The target is a bacterial RelE/ParE-like toxin, the toxin component of a toxin-antitoxin system.

Target sequence: MNVLKSKWFNKWSKKSKITDDSLMSAVENFDLSSVVDLGAGLYKLRIPRPKQGKSGGFRTLIIYSKNDLALFILGFAKNEKDNISTADLTDLKKQAKHILSFSKEQVDNLVNNGTFIKVEKKNEKRKTKQ

Starting binder: QFDEDRAERKIAKLIRKFREFLEFVEERRRRRKRNKGRKSKRRRNIIDFLFELYLEMYLFLQGEYEALKKRRKRRKRRRQ

All the structures and binding effects here come from computation, and none has been measured.

Round one changes the binder by F18Y plus L53Q, with the starting design as the parent sequence. F18, in the binder's first helix, rests on the target's H98 and F102, and L53, in its second, on target Q95. Predicted affinity is lower, so the parent stays. Y18 keeps only H98, Q53 still meets Q95, and binder Y54 loses its hydrogen bonds to Q95 and H98. Both changes add polarity, and either could be responsible.

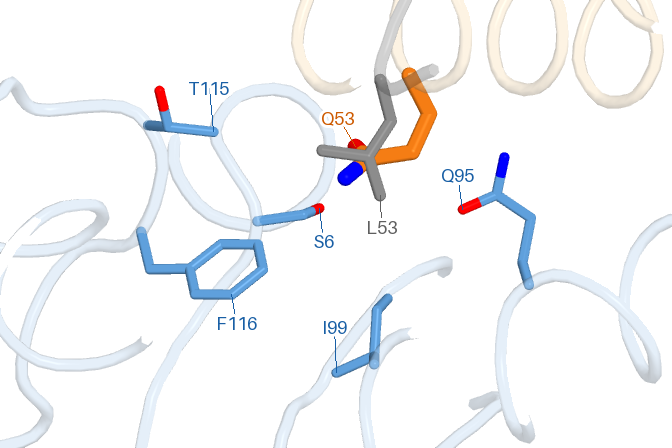
L53Q near target S6, Q95 and I99, with the old side chain in gray, the new one in orange and target residues in blue. Throughout, dashed lines are the polar contacts of just the one model drawn; the description keeps to bonds found in a majority of the models.

Round two is R42F plus N45Y, both in the second helix. R42 sits near the like-charged K81 of the target, and N45 touches target W8. This is a better predicted binder, and it becomes the parent sequence. F42 lies against F76, D82 and I84. Y45 reaches W8 and L74, hydrogen bonding to W8 and the backbone of G75. Relieving repulsion and covering more of the target's strand could both help.

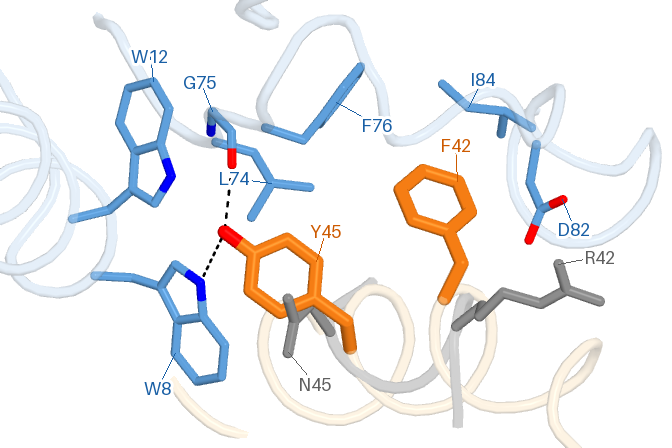
R42F and N45Y among target W8, L74, G75, F76, D82 and I84.

In round three we have R28F plus M57V. R28, in the first helix, forms salt bridges with target D88 and D91, while M57, in the second, contacts target I99 and F102. Predicted affinity is far lower, and we keep the parent. F28 finds no lasting partner, and V57 loses I99. Valine may be too short for this greasy patch, and it favors helices less than methionine does, though the lost salt bridges cloud the picture.

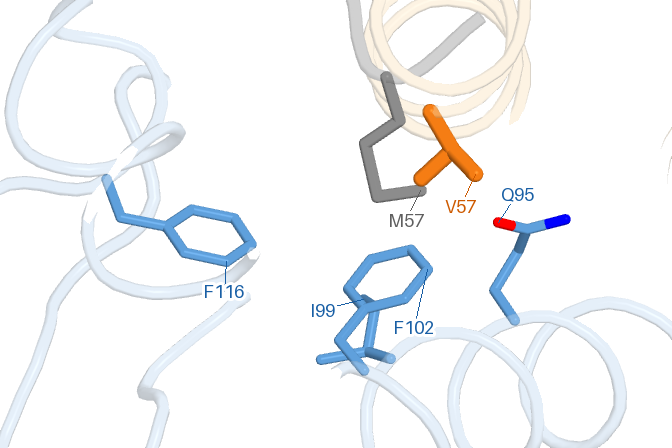
M57V beside target Q95, I99, F102 and F116.

Round four tries F18W plus Y45A. F18 leans on target H98 and F102, and Y45 ties together target W8, L74 and G75. The result is a much poorer predicted binder, and it is dropped. W18 holds only F102. A45 still touches W8, but L74 and the hydrogen bonds are gone. Alanine probably cannot replace the ring's reach, although the bulkier tryptophan may share the blame.

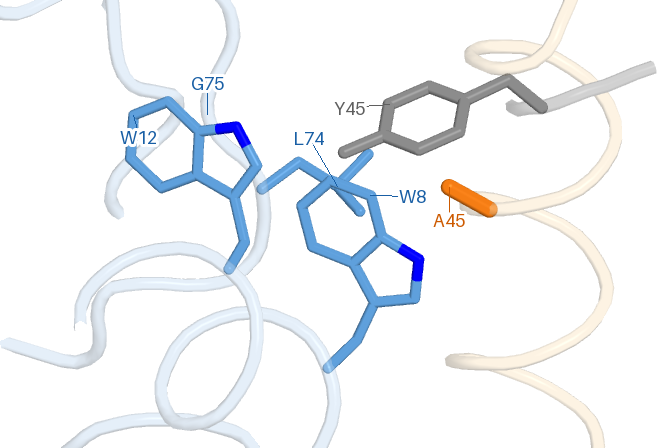
Y45A with target W8, W12, L74 and G75.

For round five, take L53R plus L61H. L53 lies against target Q95, and L61, further along the second helix, grazes target F102 and Q106. Predicted affinity is much lower, so neither is kept. The complex cannot be placed reliably, leaving no new contacts to read. One guess is that a long, charged arginine fits badly near the middle of the interface.

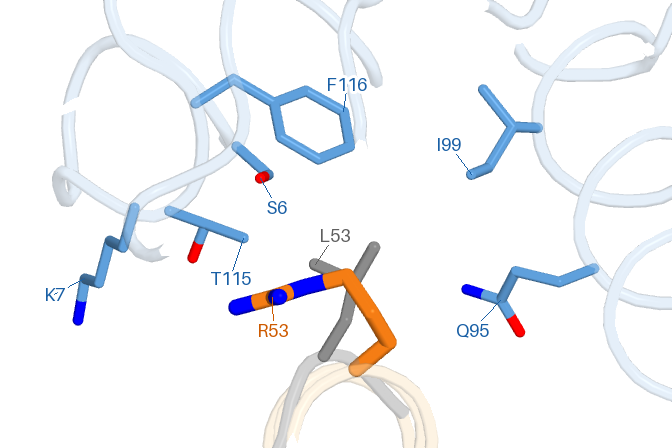
L53R in the neighborhood of target S6, K7, Q95 and I99.

Round six brings F49Q plus F60W, both in the second helix. F49 nestles among target W8, I73, L74, L92 and Q95, and F60 covers target Q106, N109 and L110. Predicted affinity is about the same, and the parent stands. Q49 keeps W8, I73 and L74, while W60 inherits all of the phenylalanine's partners. Position 49 apparently does not need a ring, and position 60 seems to have room for a larger one.

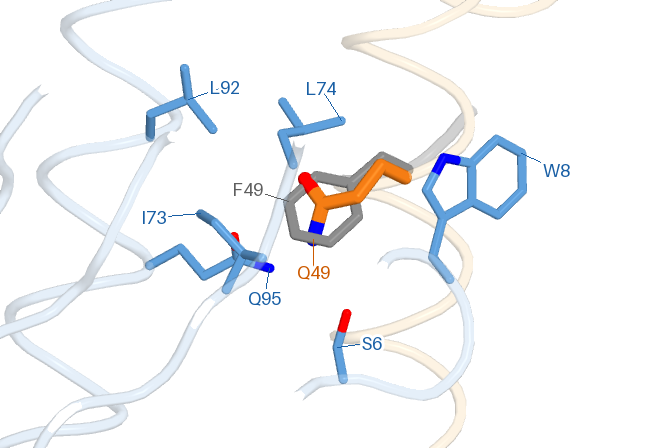
F49Q among target W8, I73, L74, L92 and Q95.

Round seven pairs I11S plus Y45T. I11, early in the first helix, only brushes target Q106, whereas Y45 engages target W8, L74 and G75. We get a far poorer predicted binder and discard it. S11 has no stable contact, and T45, like alanine, retains only W8. That repeated pattern points to the missing tyrosine, though serine could also weaken the binder's own fold.

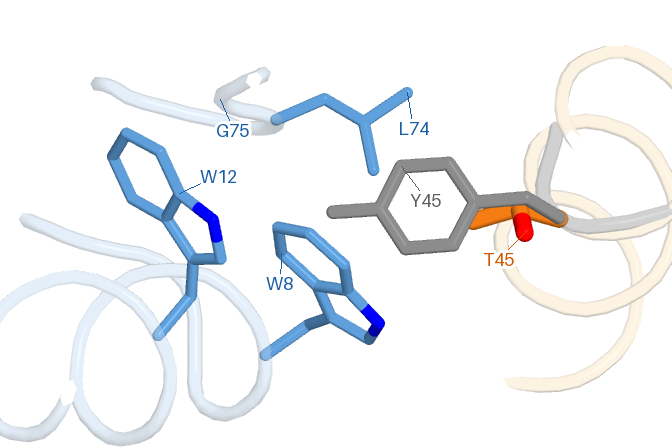
Y45T next to target W8, W12, L74 and G75.

Round eight is R32Y plus F49M. R32, in the first helix, makes a salt bridge with target D88, and F49 spans target W8, I73, L74, L92 and Q95. Predicted affinity hardly moves, so the parent is retained. Y32 touches D88 and hydrogen bonds to it and to S85, perhaps making up for the salt bridge. M49 holds W8, I73 and L74, just as glutamine did.

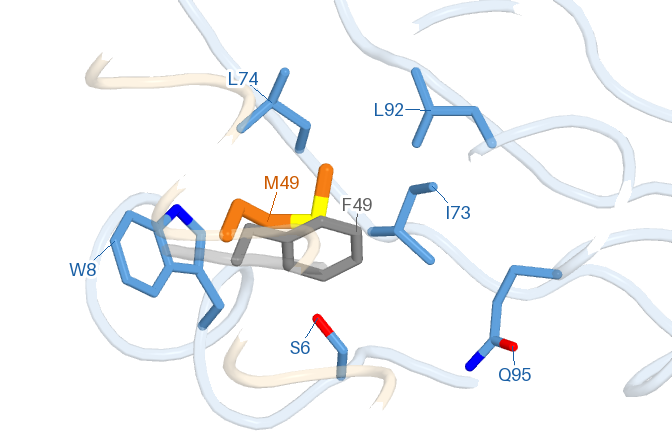
F49M with target W8, I73, L74, L92 and Q95.

Round nine tests D48Y plus L50I, in the second helix. D48 borders target W8, and L50 lies along target D91, L92 and Q95. The pair makes a poorer predicted binder and is left behind. Y48 settles on nothing, while I50 contacts D88 and L92, giving up D91 and Q95. Isoleucine branches closer to the backbone and may fit this target helix less well, but the two effects cannot be separated.

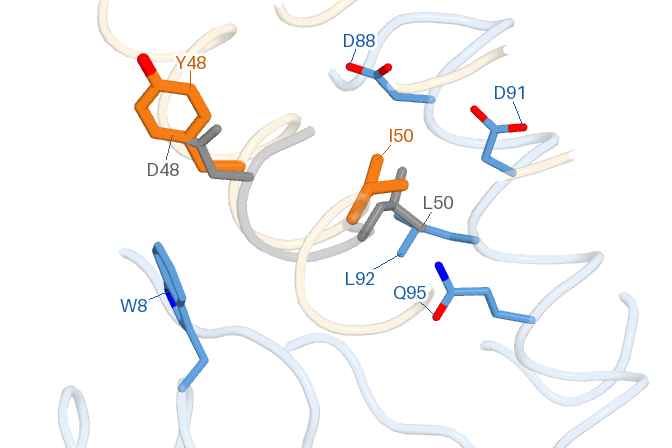
L50I and D48Y near target W8, D88, D91, L92 and Q95.

In round ten the changes are F24H plus F49M. F24, in the first helix, makes only glancing contact with target D91, and F49 sits among target W8, I73, L74, L92 and Q95. Predicted affinity is higher, and both changes enter the parent sequence. H24 hydrogen bonds to D91, and M49 contacts W8, I73 and L74, although binder Y45 loses its hydrogen bond to W8. A polar ring should suit an aspartate better than phenylalanine does. Since F49M brought no gain in round eight, histidine is the likelier source, but it is not tested alone.

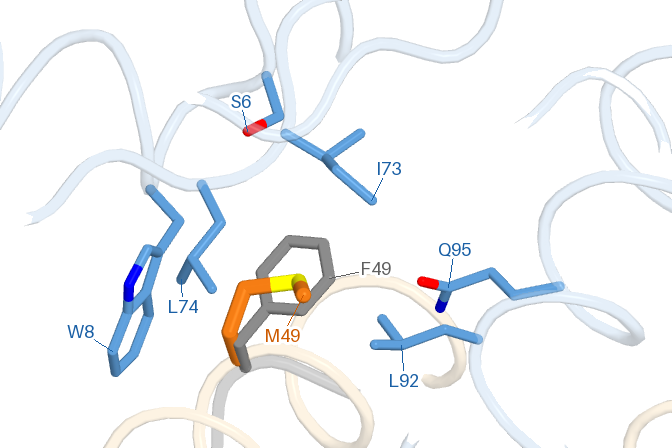
F49M beside target S6, W8, I73, L74, L92 and Q95.

Round eleven takes L53N plus E64F. L53 now touches target I73 as well as Q95, and E64, in the same helix, hydrogen bonds to target N109. Against the new parent, predicted affinity is lower, and neither change is adopted. N53 hydrogen bonds to Q95 but loses I73, and F64 merely skims N109. The new bond may not repay the loss of a nonpolar contact and of the bond at 64.

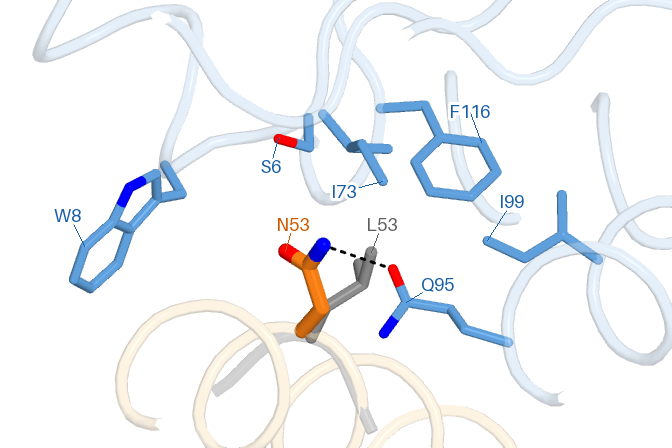
L53N among target S6, W8, I73, Q95 and I99.

Round twelve is F18V plus R28V. F18 contacts target H98 and F102, while R28 touches target A87 and pairs with D88 and D91. This is a comparable predicted binder, so the parent remains. V18 scarcely reaches H98 and V28 has no consistent partner, but binder L14 picks up F102, perhaps compensating. The salt bridges at 28 look dispensable, which shifts suspicion in round three toward M57V.

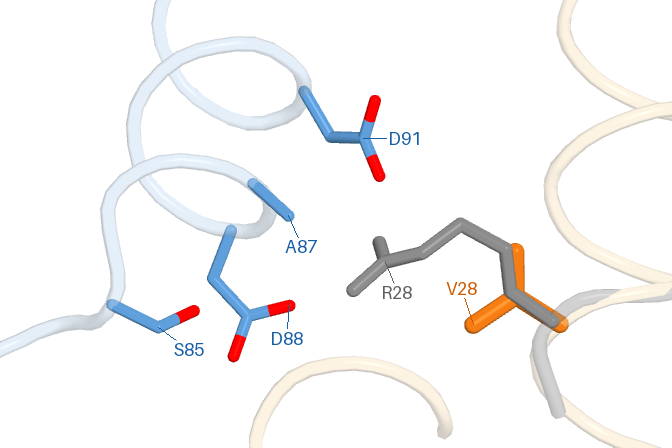
R28V opposite target S85, A87, D88 and D91.

Round thirteen changes neighbors, E56L plus M57L. E56 lies against target T115, and M57 against target I99 and F102. Predicted affinity stays essentially level, and the parent stays too. L56 keeps T115, and L57 adds L110 and F116 to methionine's partners. Leucine seems to fill this nonpolar patch where valine fell short, yet the wider contact brings no net gain.

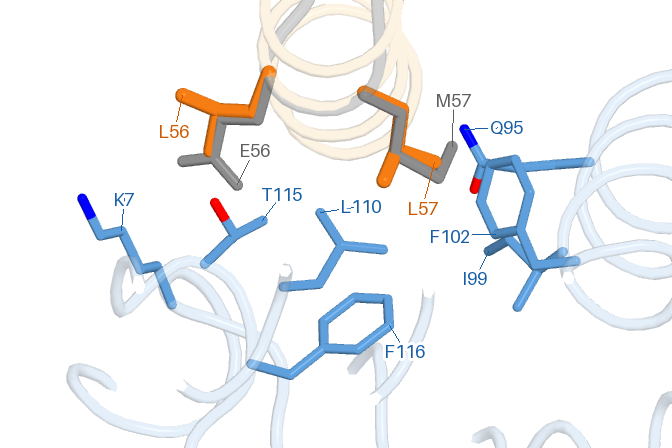
M57L and E56L with target I99, F102, L110, T115 and F116.

Round fourteen combines V25L plus M57L. V25, in the first helix, is only just in reach of target D91, and M57 rests on target I99 and F102. Predicted affinity shows no real difference, so we pass on both. L25 makes firmer contact with D91, and L57 again extends to L110 and F116. Leucine and methionine look interchangeable at 57, and more hydrocarbon against an aspartate probably offers little.

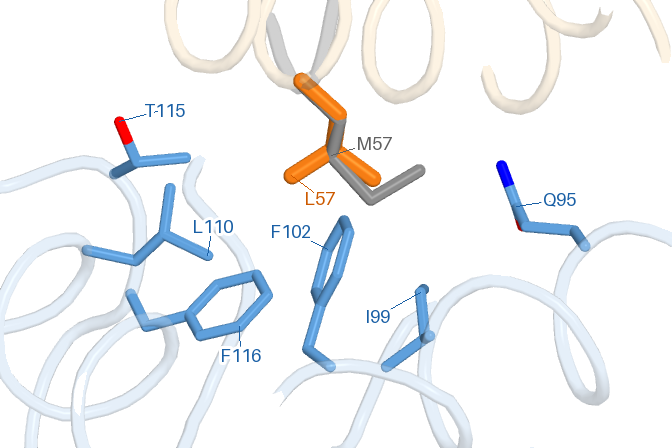
M57L among target I99, F102, L110, T115 and F116.

With round fifteen comes R28L plus R32Q. Both arginines form salt bridges to target D88, and R28 also engages A87 and D91. The design is neither a better nor a poorer predicted binder, and it does not replace the parent. L28 grazes D91 and Q32 has no persistent contact, but binder R43 now pairs with D88. That substitute may cushion the loss, or these salt bridges may simply be worth little.

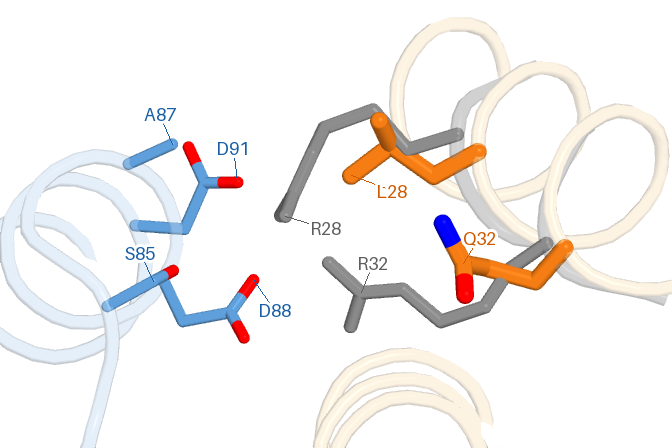
R28L and R32Q facing target S85, A87, D88 and D91.

Round sixteen is F21Y plus M49E. F21, in the first helix, rests on target K94 and H98, and M49 on target W8, I73 and L74. Here predicted affinity is lower, and the parent holds. Y21 keeps its partners and adds a hydrogen bond to H98, while E49 loses I73. Since neutral glutamine was tolerated at 49, the likely problem is a charge in nonpolar surroundings, though Y21 may contribute.

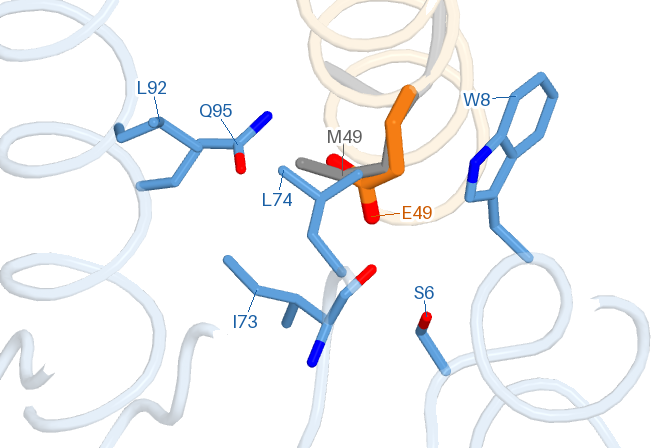
M49E near target W8, I73, L74, L92 and Q95.

Round seventeen tries K39F plus L53Q. K39, in the second helix, lightly touches target K81, and L53 contacts target I73 and Q95. Predicted affinity is roughly unchanged, and the parent is kept. F39 finds no steady partner, and Q53 only brushes S6 and Q95. So glutamine can be tolerated at 53. Round one's loss may have come from F18Y or the different parent, or removing a lysine near K81 may mask a cost here.

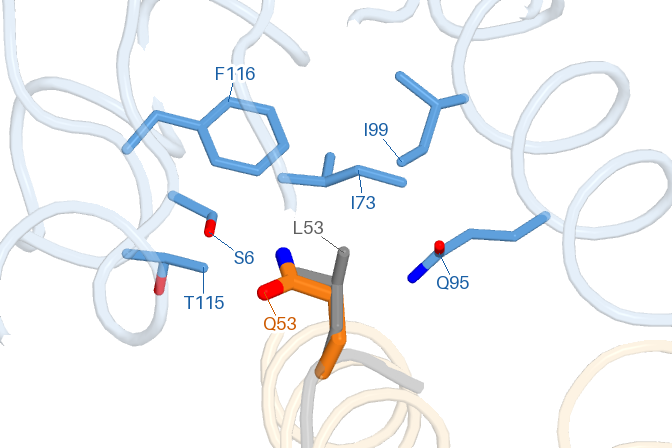
L53Q with target S6, I73, Q95 and I99.

Round eighteen makes K39Q plus E56I. K39 is at the fringe of target K81, and E56 sits against target T115. This one is a far poorer predicted binder and is set aside. Q39 holds no contact and I56 keeps T115, but the whole binder shifts, with its F18 losing H98 and F102 and its F21 losing K94. Leucine was tolerated at 56, so isoleucine's branching may be at fault, but the local contacts do not explain the shift.

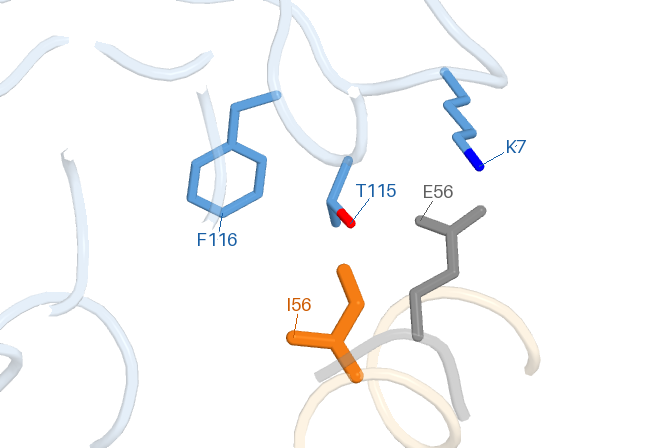
E56I beside target K7, T115 and F116.

Round nineteen is E52F plus Y54T, in the second helix. E52 touches target W8, while Y54 lies on target Q95 and H98, hydrogen bonding to H98 and to the backbone of Q95. Predicted affinity comes out about even, so the parent is unchanged. F52 stays on W8, and T54 hydrogen bonds to Q95. Binder F21, L53 and M57 gain contacts with Q95, I99 and L110, respectively, which may offset the missing tyrosine.

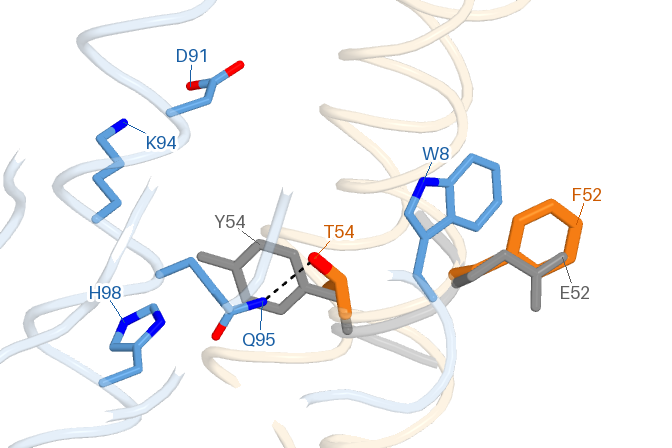
Y54T and E52F near target W8, K94, Q95 and H98.

The best design overall is the parent sequence from round ten. It carries F24H plus R42F plus N45Y plus F49M, has a confidently modelled interface, and is a far better predicted binder than the start.

Final binder: QFDEDRAERKIAKLIRKFREFLEHVEERRRRRKRNKGRKSKFRRYIIDMLFELYLEMYLFLQGEYEALKKRRKRRKRRRQ

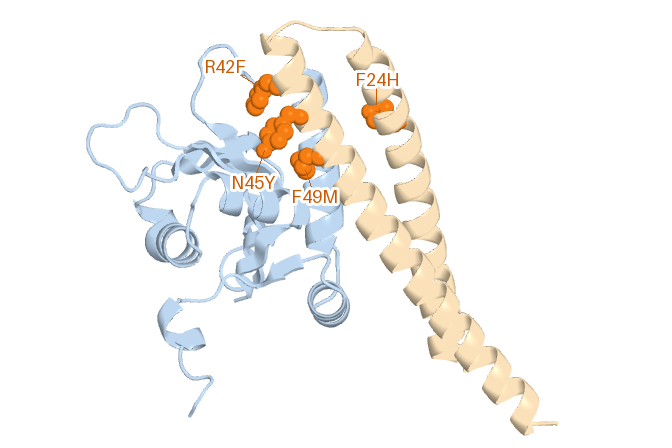
The final complex, with the target in pale blue, the binder in pale orange and the side chains that differ from the start as orange spheres.

So what does this target want? Changes always come in pairs, so single positions are judged by inference, but the predictions favor an interface carried mainly by the binder's second helix. The strongest case is for tyrosine at 45, reaching target W8, L74 and G75, together with phenylalanine at 42 against target F76. They also favor an uncharged side chain at 49, leucine at 50 along the target's helix, and methionine or leucine at 57 against target I99 and F102. Leucine is the safest choice at 53, and either phenylalanine or tryptophan serves at 60. On the first helix, they favor histidine at 24 as a hydrogen-bonding partner for target D91, while the arginines at 28 and 32 appear replaceable.

The predictions argue against small residues at 45, glutamate at 49, arginine or asparagine at 53, and larger rings at 18. They also suggest caution with isoleucine at 50 or 56 and valine at 57, all branched next to the helix backbone. And extra contacts alone, as leucine at 57 shows, need not raise predicted affinity.